# Side-chain replacements in a minibinder against DNA polymerase III subunits gamma and tau

The target was a sequence from Streptococcus DNA polymerase III subunits gamma and tau.

Target sequence: MRVQIMNQFKRKSHEYKAIKRYWKLIQQDSHKLSDKRFYRPTFRMHLTNKEILDKLLSYSEDLKDHYHLYQLLLFHFQNKNPKKFFGLIEDNLKKIHPLF

Starting minibinder: SFEEFRRRALEVLDEPAGSIRDFLVSPAPAILASSADDDDDDDDDEDDDEEANRRVIEEHEQQRREMREFLEEILDEVEEELRRRRRRRRRRHQ

In silico complex, binder last:
């Protein structure tokens, strides 16, 4: 019950196993992801870490949306841009609770 | 209220990152069908073990703490501006 994203998937499904195995790719900065291609038995394909991440994000729109928002927030934080950083926060909250 | 806005704004930084951390460091939920399913291919990290996973989690959490402090500073400035506008309105009542 503490892991709401994983609750979307049946246990022992392909998607569950893939996310569990490659979760740390989601936590890394996007430009730190390796572009070396290796065979991945989980997917039975030759994939880079970026391609694996794209597959994981395709399994859940909630995960995909939060990942992209987080990466944009990180980008503006690293560039010390409080106006754009806060603008992303406001826009996200206005979808649920407009200030006016 | 601004307090509710502040709480929700800070929550944006915590989800889903908090859910991910809870999943990675906690035991599997009560239904533990296969606890030894972390045979990673180790294609980019030859010592992909619990220590390596812990470092990724810790680095991510530090990054999030820094962003949270950044956001808290912004929220403090927004709150002060709202208080200044409130004081000006009270003086200019029509």
């Amino acid at each position: 019950m503490r892991v709401q994203i994983m609750n979307q998937f049946k246990r022992k499904s392909h998607e569950y196993k893939a996310i569990k195995r490659y979760w740390k790719l989601i936590q890394q900065d996007s430009h730190k992801l390796s572009d070396k291609r290796f065979y991945r038995p989980t997917f039975r394909m030759h994939l880079t870490n970026k391609e694996i991440l794209d597959k994981l994000l395709s399994y859940s729109e909630d995960l995909k949306d939060h990942y992209h928002l987080y990466q944009l927030l990180l980008f503006h934080f690293q560039n010390k841009n409080p106006k754009k950083f806060f603008g992303l926060i406001e826009d996200n909250l206005k979808k649920i609770h407009p200030l006016f | 209220s601004f307090e509710e806005f502040r709480r929700r704004a800070l929550e944006v930084l915590d989800e889903p990152a908090g859910s991910i951390r809870d999943f990675l460091v906690s035991p599997a939920p009560a239904i533990l069908a296969s606890s030894a399913d972390d045979d990673d291919d180790d294609d980019d990290d030859e010592d992909d073990d619990e220590e390596a996973n812990r470092r990724v989690i810790e680095e991510h959490e530090q990054q999030r703490r820094e962003m949270r402090e950044f956001l808290e500073e912004i929220l403090d400035e927004v709150e002060e501006e709202l208080r200044r506008r409130r004081r000006r309105r009270r003086r200019r009542h029509q």

All structures were computer models, and every effect on binding was predicted from them rather than measured.

## 1. Mutant A9G/D41Y

In the starting binder, Ala9 in helix 1 grazed target Ile89 and Leu93, while loop residue Asp41 formed a salt bridge with target Arg21 and lay against Pro41. Predicted binding was far weaker for the mutant, which could not be placed reliably on the target. Glycine may have destabilized the helix, or losing the salt bridge may have been costly. The starting design was retained.

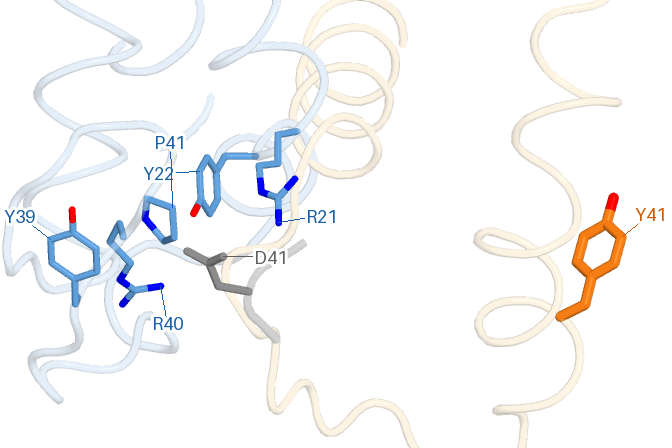
D41Y overlaid on the earlier pose near target Arg21 and Pro41, with the old side chain gray, the new one orange and target residues blue. The close-ups each come from a single predicted structure, whose polar contacts are dashed; the text follows the consensus of the predictions, so the two can differ.

## 2. Mutant E15S/P16V

Both replaced residues lay in binder helix 1 beside target His66, which Pro16 rested against and Glu15 only brushed. The pair strengthened predicted binding, giving the best design so far.

Val16 reached target His66, Leu69 and Tyr70, while Ser15 remained peripheral. The binder shifted, bringing its Val12 against target Asn92 and Leu93 and its Ala17 against Tyr70, although its His60 lost a hydrogen bond to the target Gln27 backbone. Removing proline plausibly regularized the helix while valine added nonpolar contact, but neither replacement was tested alone.

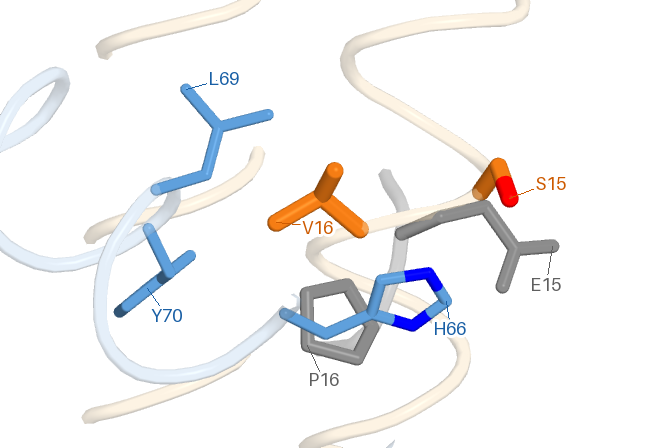
E15S/P16V near target His66, Leu69 and Tyr70, with the old binder overlaid on the new pose.

## 3. Mutant L32V

Leu32, in the binder loop, leaned on target Met6 and Tyr16. Shortening it left predicted binding essentially unchanged. Val32 gave up that packing and formed a backbone hydrogen bond to target Arg11, perhaps an even exchange. It was not kept.

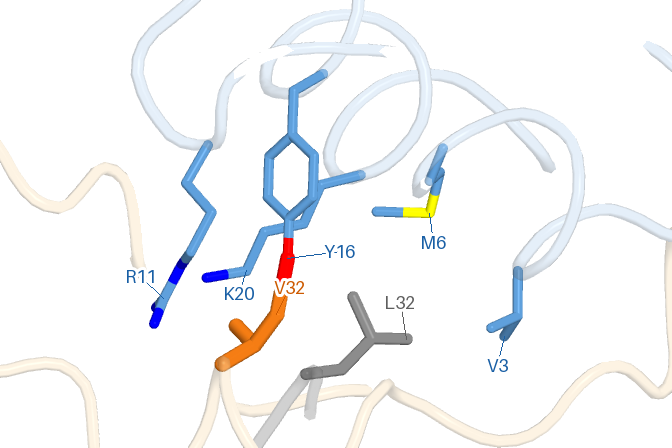
L32V with target Met6, Arg11 and Tyr16.

## 4. Mutant P27A

At the end of binder helix 1, Pro27 made only glancing contact with target Val3. Predicted binding was stronger with alanine, and this replacement was carried forward.

Binder Ala27 settled against target Trp23, as did its neighbors Ala28 and Pro29. Binder Ile20 exchanged contact with target Ile26 for His66, and binder Phe23 left target Arg2. Freeing the backbone from the proline ring probably let the helix end fit around the broad tryptophan side chain.

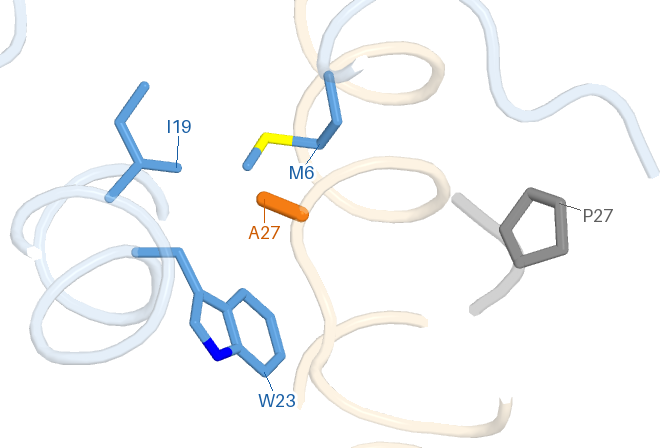
P27A near target Met6, Ile19 and Trp23, with the old binder overlaid on the new pose.

## 5. Mutant D45E

Binder loop residue Asp45 had no lasting contact with the target. The mutant roughly matched the best design so far in predicted binding. Glu45 offered the same charge on a longer side chain and still found no partner, while binder Arg8 lost its packing against target His97. Aspartate stayed.

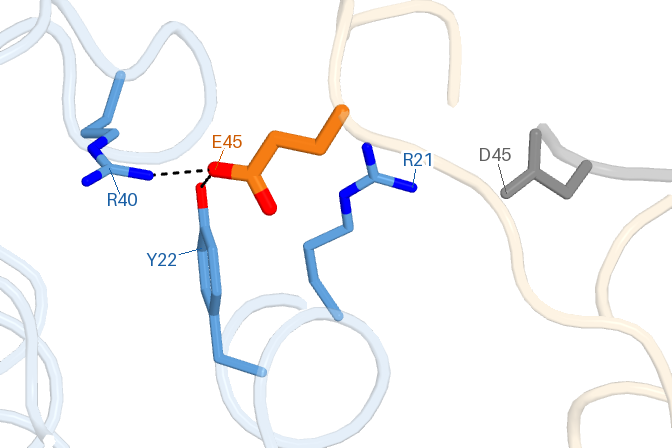
D45E near target Arg21, Tyr22 and Arg40, with the old binder overlaid on the new pose.

## 6. Mutant L13G/A17H

In binder helix 1, Leu13 lightly touched target Leu73 and Ile89, and Ala17 sat against target Tyr70. Predicted binding became much weaker, and the pair was discarded. No dependable binding arrangement emerged. Glycine could have loosened the helix, or histidine could have been too bulky for the space beside target Tyr70.

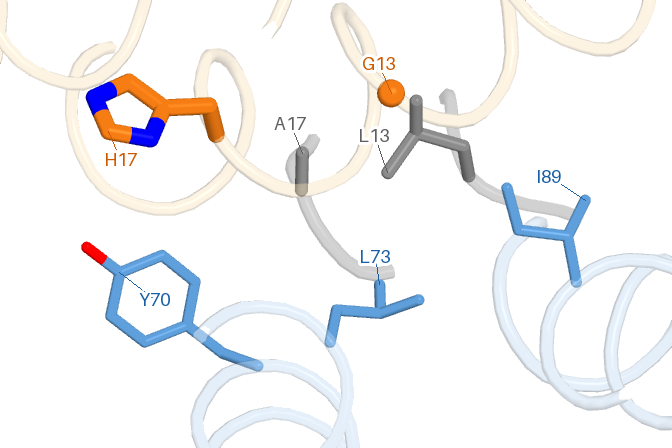
L13G/A17H with target Tyr70, Leu73 and Ile89.

## 7. Mutant L32I/A33P

In the best design so far, neither Leu32 nor Ala33 of the binder loop consistently touched the target. Replacing them made little difference to predicted binding. Ile32 and Pro33 were equally unengaged, which likely explains the tolerance, and binder Arg8 again lost its packing against target His97. Neither replacement was adopted.

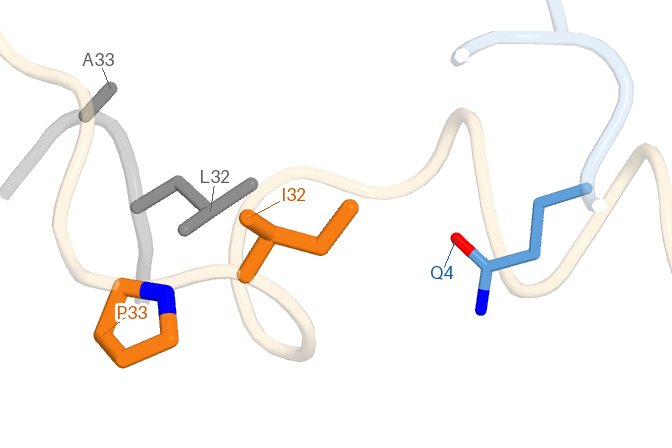
L32I/A33P near target Gln4, with the old binder overlaid on the new pose.

## 8. Mutant A9L/S15L

Binder Ala9 skimmed target Ile89 and Leu93, while Ser15, further along helix 1, had no regular partner. With leucine at both positions, predicted binding stayed about level.

Leu9 packed against target Phe86, Ile89 and Leu93, and Leu15 reached target Ile96. However, binder Phe5 lost contact with target Leu93, so the added bulk may have partly displaced existing packing. The mutant was set aside.

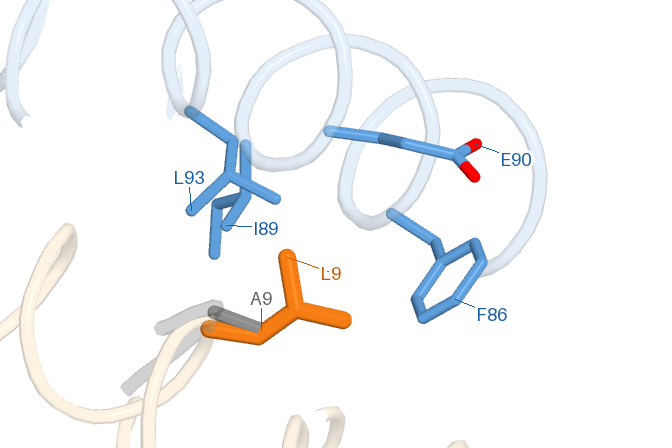
A9L with target Phe86, Ile89 and Leu93.

## 9. Mutant E4K/N53S

Glu4 in binder helix 1 just reached target His97. Asn53 in helix 2 lay against target Trp23 and hydrogen-bonded to Lys24. Predicted binding hardly moved, and the pair was not kept.

Lys4 had no stable contact, Ser53 preserved the packing without the hydrogen bond, and binder Arg8 no longer packed against target His97. The lost hydrogen bond may have been worth little, as is common where water competes for polar groups.

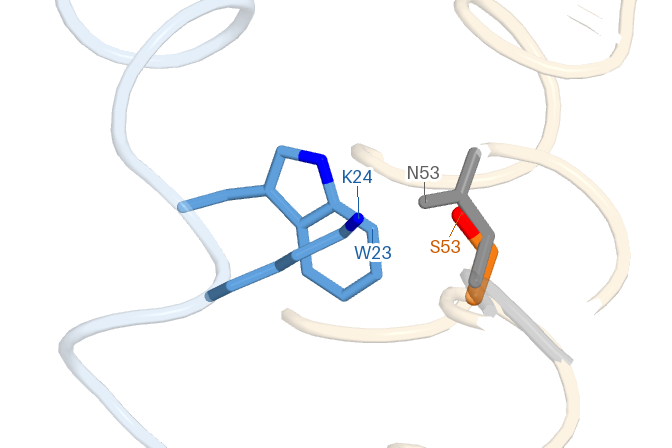
N53S with target Trp23 and Lys24.

## 10. Mutant S19E/R21E

Ser19 in binder helix 1 touched and hydrogen-bonded to target His66, whereas binder Arg21 had no persistent contact. There was no appreciable change in predicted binding.

Glu19 stayed against target His66 but lost the hydrogen bond and approached the similarly charged target Asp62. Glu21 remained free. These contacts do not explain why there was no penalty. The best design so far was retained.

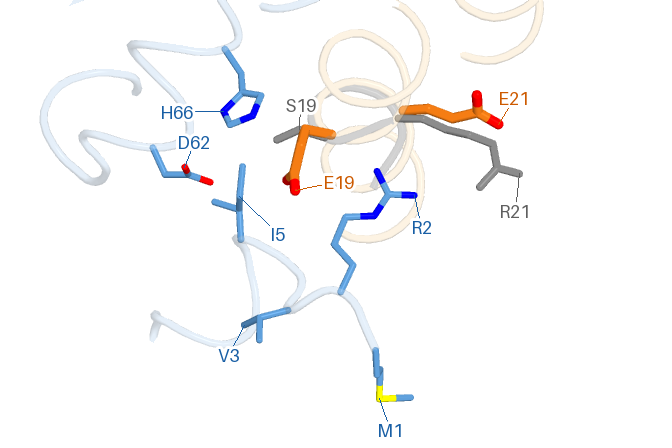
S19E/R21E with target Arg2, Asp62 and His66.

## 11. Mutant F70L/L75V

On binder helix 2, Phe70 nestled among target Phe77, Lys80, Pro82 and Phe85, and Leu75 met target Phe86. These replacements weakened predicted binding sharply and were rejected. The model gave no trustworthy pose. Both new side chains were hydrophobic but smaller, suggesting that this aromatic patch needed enough bulk, or the right shape, at one or both positions.

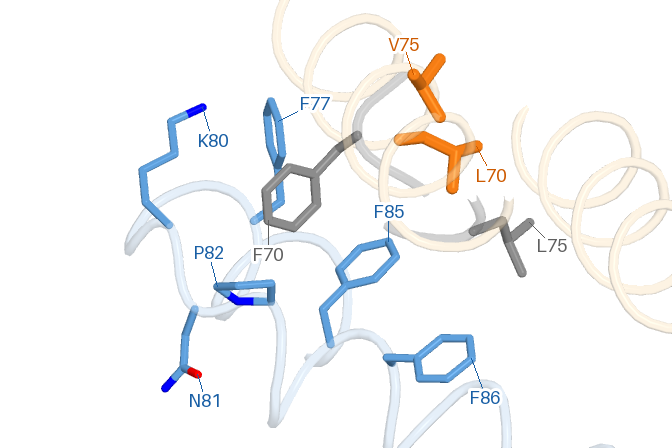
F70L/L75V overlaid on the earlier pose near target Phe77, Pro82, Phe85 and Phe86.

## 12. Mutant L13R/P29F

Leu13 in binder helix 1 lay at the fringe of target Leu73 and Ile89, and loop residue Pro29 rested on target Trp23. Far weaker predicted binding followed, with no convincing placement of the binder, so both replacements were dropped.

Arginine may have brought charge into nonpolar surroundings, or phenylalanine may have crowded target Trp23. Both mutants lacking Leu13 fared badly, hinting that it mattered more than its light contacts implied, though each carried a second replacement.

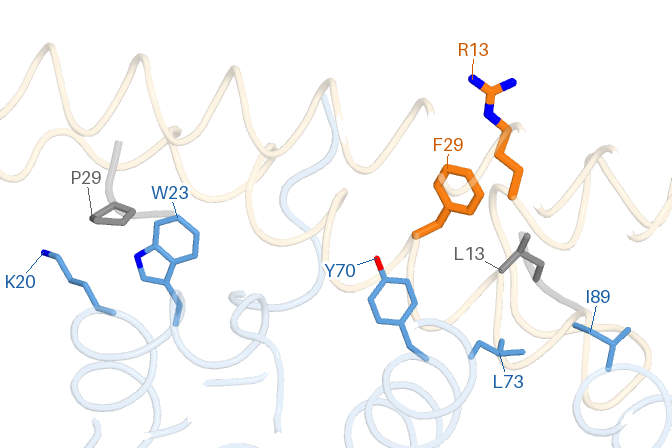
L13R/P29F overlaid on the earlier pose near target Trp23, Leu73 and Ile89.

## 13. Mutant E46V

Glu46 sat in the binder's acidic loop without a steady target partner. Predicted binding was much the same with valine, which was not retained. Val46 also made no lasting contact, so its nonpolar surface presumably had nothing to cover. Binder Arg8 lost its packing against target His97, again without evident cost.

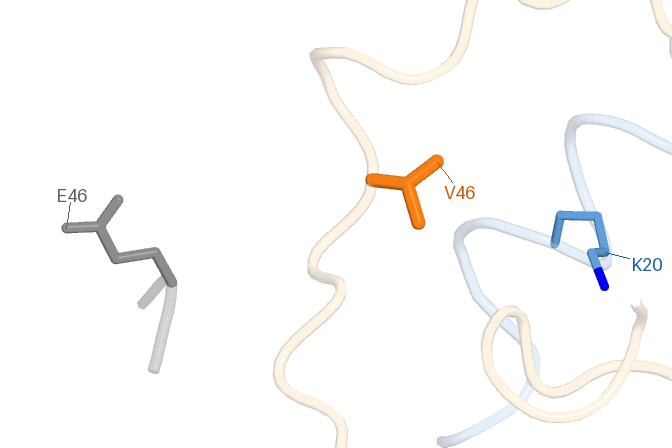
E46V near target Lys20, with the old binder overlaid on the new pose.

## 14. Mutant F70Q/L71K

In binder helix 2, Phe70 contacted target Phe77, Lys80, Pro82 and Phe85, while Leu71 covered target Phe85, Phe86 and Ile89. Compared with the best design so far, predicted binding was far weaker, and the mutant was rejected.

No reliable complex was obtained. Burying an amide or a charge strips away its water, and this largely nonpolar patch probably offered little in compensation.

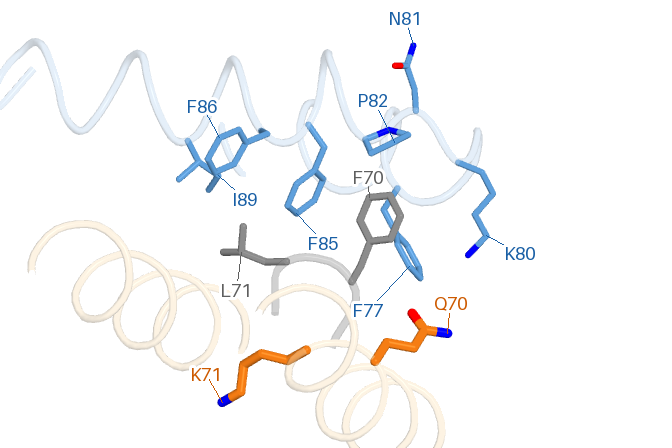
F70Q/L71K overlaid on the earlier pose near target Phe77, Phe85, Phe86 and Ile89.

## 15. Mutant V16H/Q63A

Val16 in binder helix 1 touched target His66, Leu69 and Tyr70. Gln63 in helix 2 hydrogen-bonded to target Gln27 and Tyr70 and lay against Leu74. The mutant had weaker predicted binding and was not kept.

His16 held only target Leu69, and Ala63 merely brushed target Tyr70 and Leu74. The binder shifted, gaining loop contacts, including a salt bridge from its Glu46 to target Arg21, but losing some packing by its Ser19, Ile20 and Phe23. Either replacement could have done the damage by loosening the fit around target Tyr70.

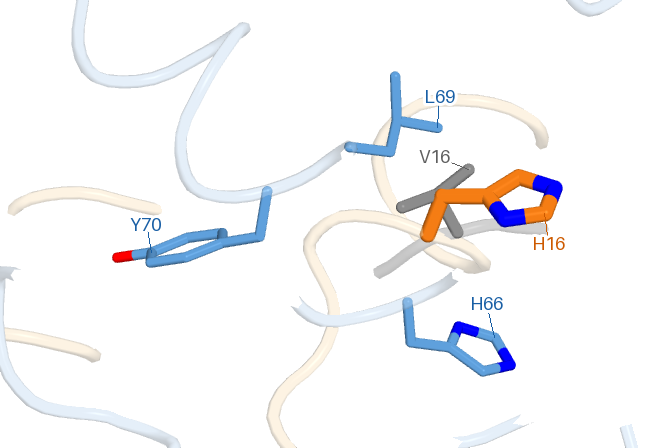
V16H with target His66, Leu69 and Tyr70.

## 16. Mutant R8A/F23V

In binder helix 1, Arg8 touched and hydrogen-bonded to target His97, while Phe23 lay among target Ile5, Ile19, Trp23, Ile26 and Leu63. Predicted binding grew stronger, making this the best design so far.

Ala8 met target Leu93, and Val23 met target Ile5 and Met6. Binder Ser15 gained contact with target Met1 and Arg2, and binder Val16 with Met1, although binder Ser19 lost its hydrogen bond to target His66. Smaller side chains may have let the target's N-terminal segment settle along the helix, but the credit cannot be assigned to either replacement.

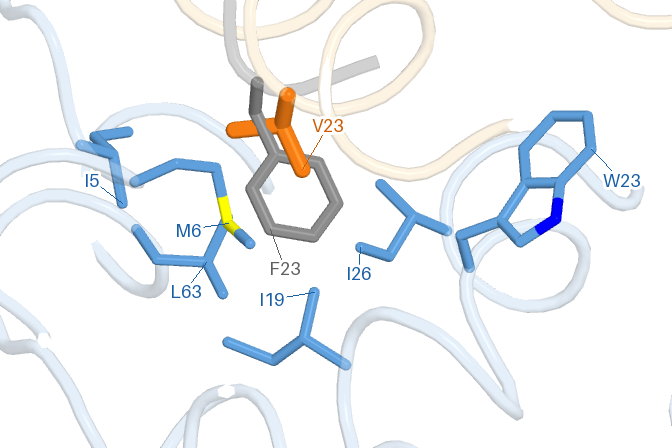
F23V with target Ile5, Met6, Ile19 and Trp23.

## 17. Mutant S19A

Ser19 in binder helix 1 now hydrogen-bonded to the backbone of target Val3 and rested against His66. Removing its hydroxyl had no clear effect on predicted binding.

Ala19 touched target Arg2 and His66, while binder Ser15 and Val16 lost their contacts with the target's N-terminus. As in the glutamate mutant, a hydrogen bond from position 19 appeared dispensable. Serine remained.

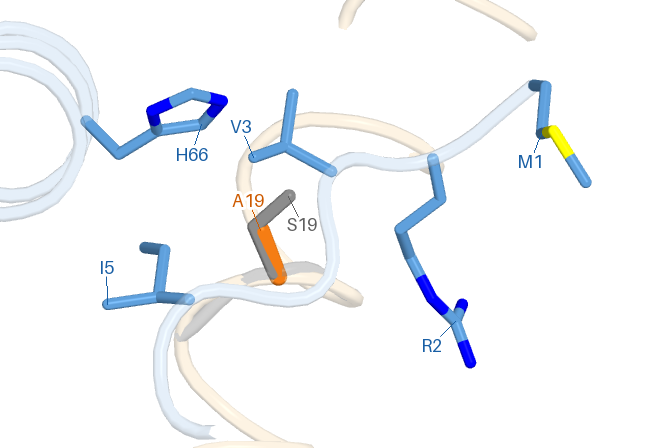
S19A with target Arg2, Val3 and His66.

## 18. Mutant R64L/L71M

On binder helix 2, Arg64 lay near another positive charge, target Arg2, and Leu71 contacted target Phe85, Phe86 and Ile89. Predicted binding held about steady, and the pair was not adopted.

Met71 kept the same partners, suggesting that a similarly sized hydrophobic residue could serve. Leu64 had no sustained contact. Binder Leu13 reached target Phe85, binder Ser19 regained its hydrogen bond to target His66, and binder Glu59 was no longer close to target Asp29. The contacts leave unclear why these changes brought no gain.

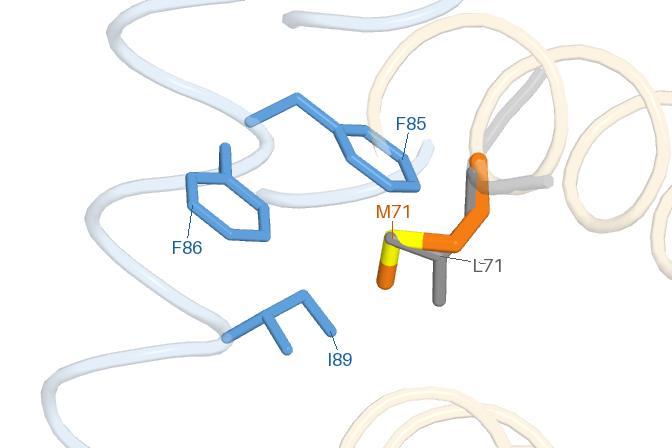
L71M with target Phe85, Phe86 and Ile89.

## 19. Mutant A27V/H60T

Ala27 in binder helix 1 sat against target Lys20 and Trp23. His60 in helix 2 both touched and hydrogen-bonded to target Gln27 and Tyr70. Together the replacements weakened predicted binding, and neither was kept.

Val27 added contacts with target Tyr16 and Ile19, while Thr60 kept target Gln27 but lost Tyr70. Among other rearrangements, binder Ser15 gained hydrogen bonds to the target's N-terminal backbone, and binder Ser26 lost a backbone hydrogen bond to target Lys20. Losing the Tyr70 interaction is one plausible cause, and a poorer fit of branched valine at the helix end is another.

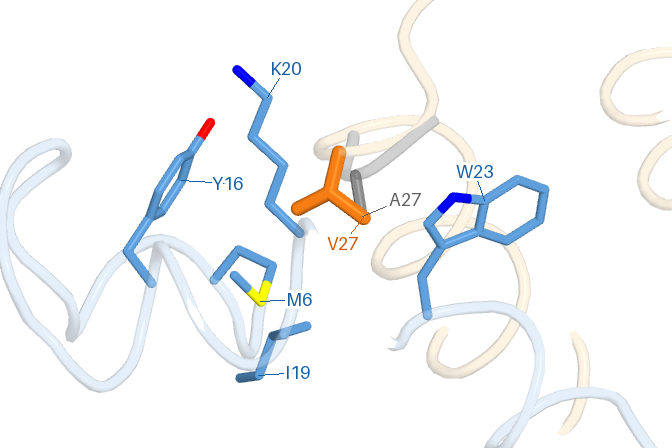
A27V with target Tyr16, Ile19, Lys20 and Trp23.

## The final design and what the predictions favored

The best design overall combined E15S/P16V, P27A and R8A/F23V. Its predicted binding was far stronger than that of the starting design, and its interface was modelled with confidence.

Final sequence: SFEEFRRAALEVLDSVAGSIRDVLVSAAPAILASSADDDDDDDDDEDDDEEANRRVIEEHEQQRREMREFLEEILDEVEEELRRRRRRRRRRHQ

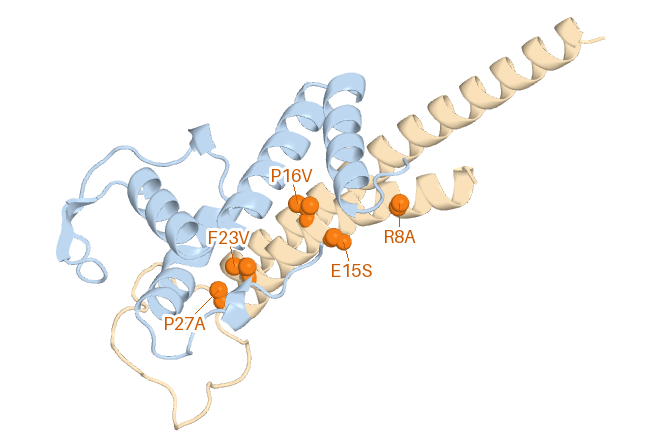
The final complex, with the target pale blue, the binder pale orange and side chains that differ from the start as orange spheres.

The predictions favored large hydrophobic side chains on binder helix 2, where Met67, Phe70, Leu71, Ile74 and Leu75 covered the target patch around Phe77, Phe85 and Phe86. Methionine was tolerated at position 71. From helix 1, binder Phe5, Ala8 and Val12 extended this nonpolar face to target Leu93.

Around target Tyr70, the favored arrangement combined compact nonpolar binder residues, Val16 and Ala17, with His60 and Gln63, polar side chains long enough to hydrogen-bond to both target Tyr70 and Gln27. Beside target Trp23, alanine at binder position 27 was the only replacement to strengthen predicted binding on its own. Valine at binder position 23, introduced with Ala8, suited target Ile5 and Met6. Replacements at binder loop positions 32, 33, 45 and 46 offered no gain.

The warnings all came from paired replacements, so they are less certain for any single position. The predictions disfavored shrinking the binder's hydrophobic face at positions 70 and 75, making it polar at 70 and 71, putting glycine at 9 or 13, putting charge at 13, crowding 16, 17 or 29 with aromatic rings, and shortening the hydrogen-bonding side chains at 60 and 63.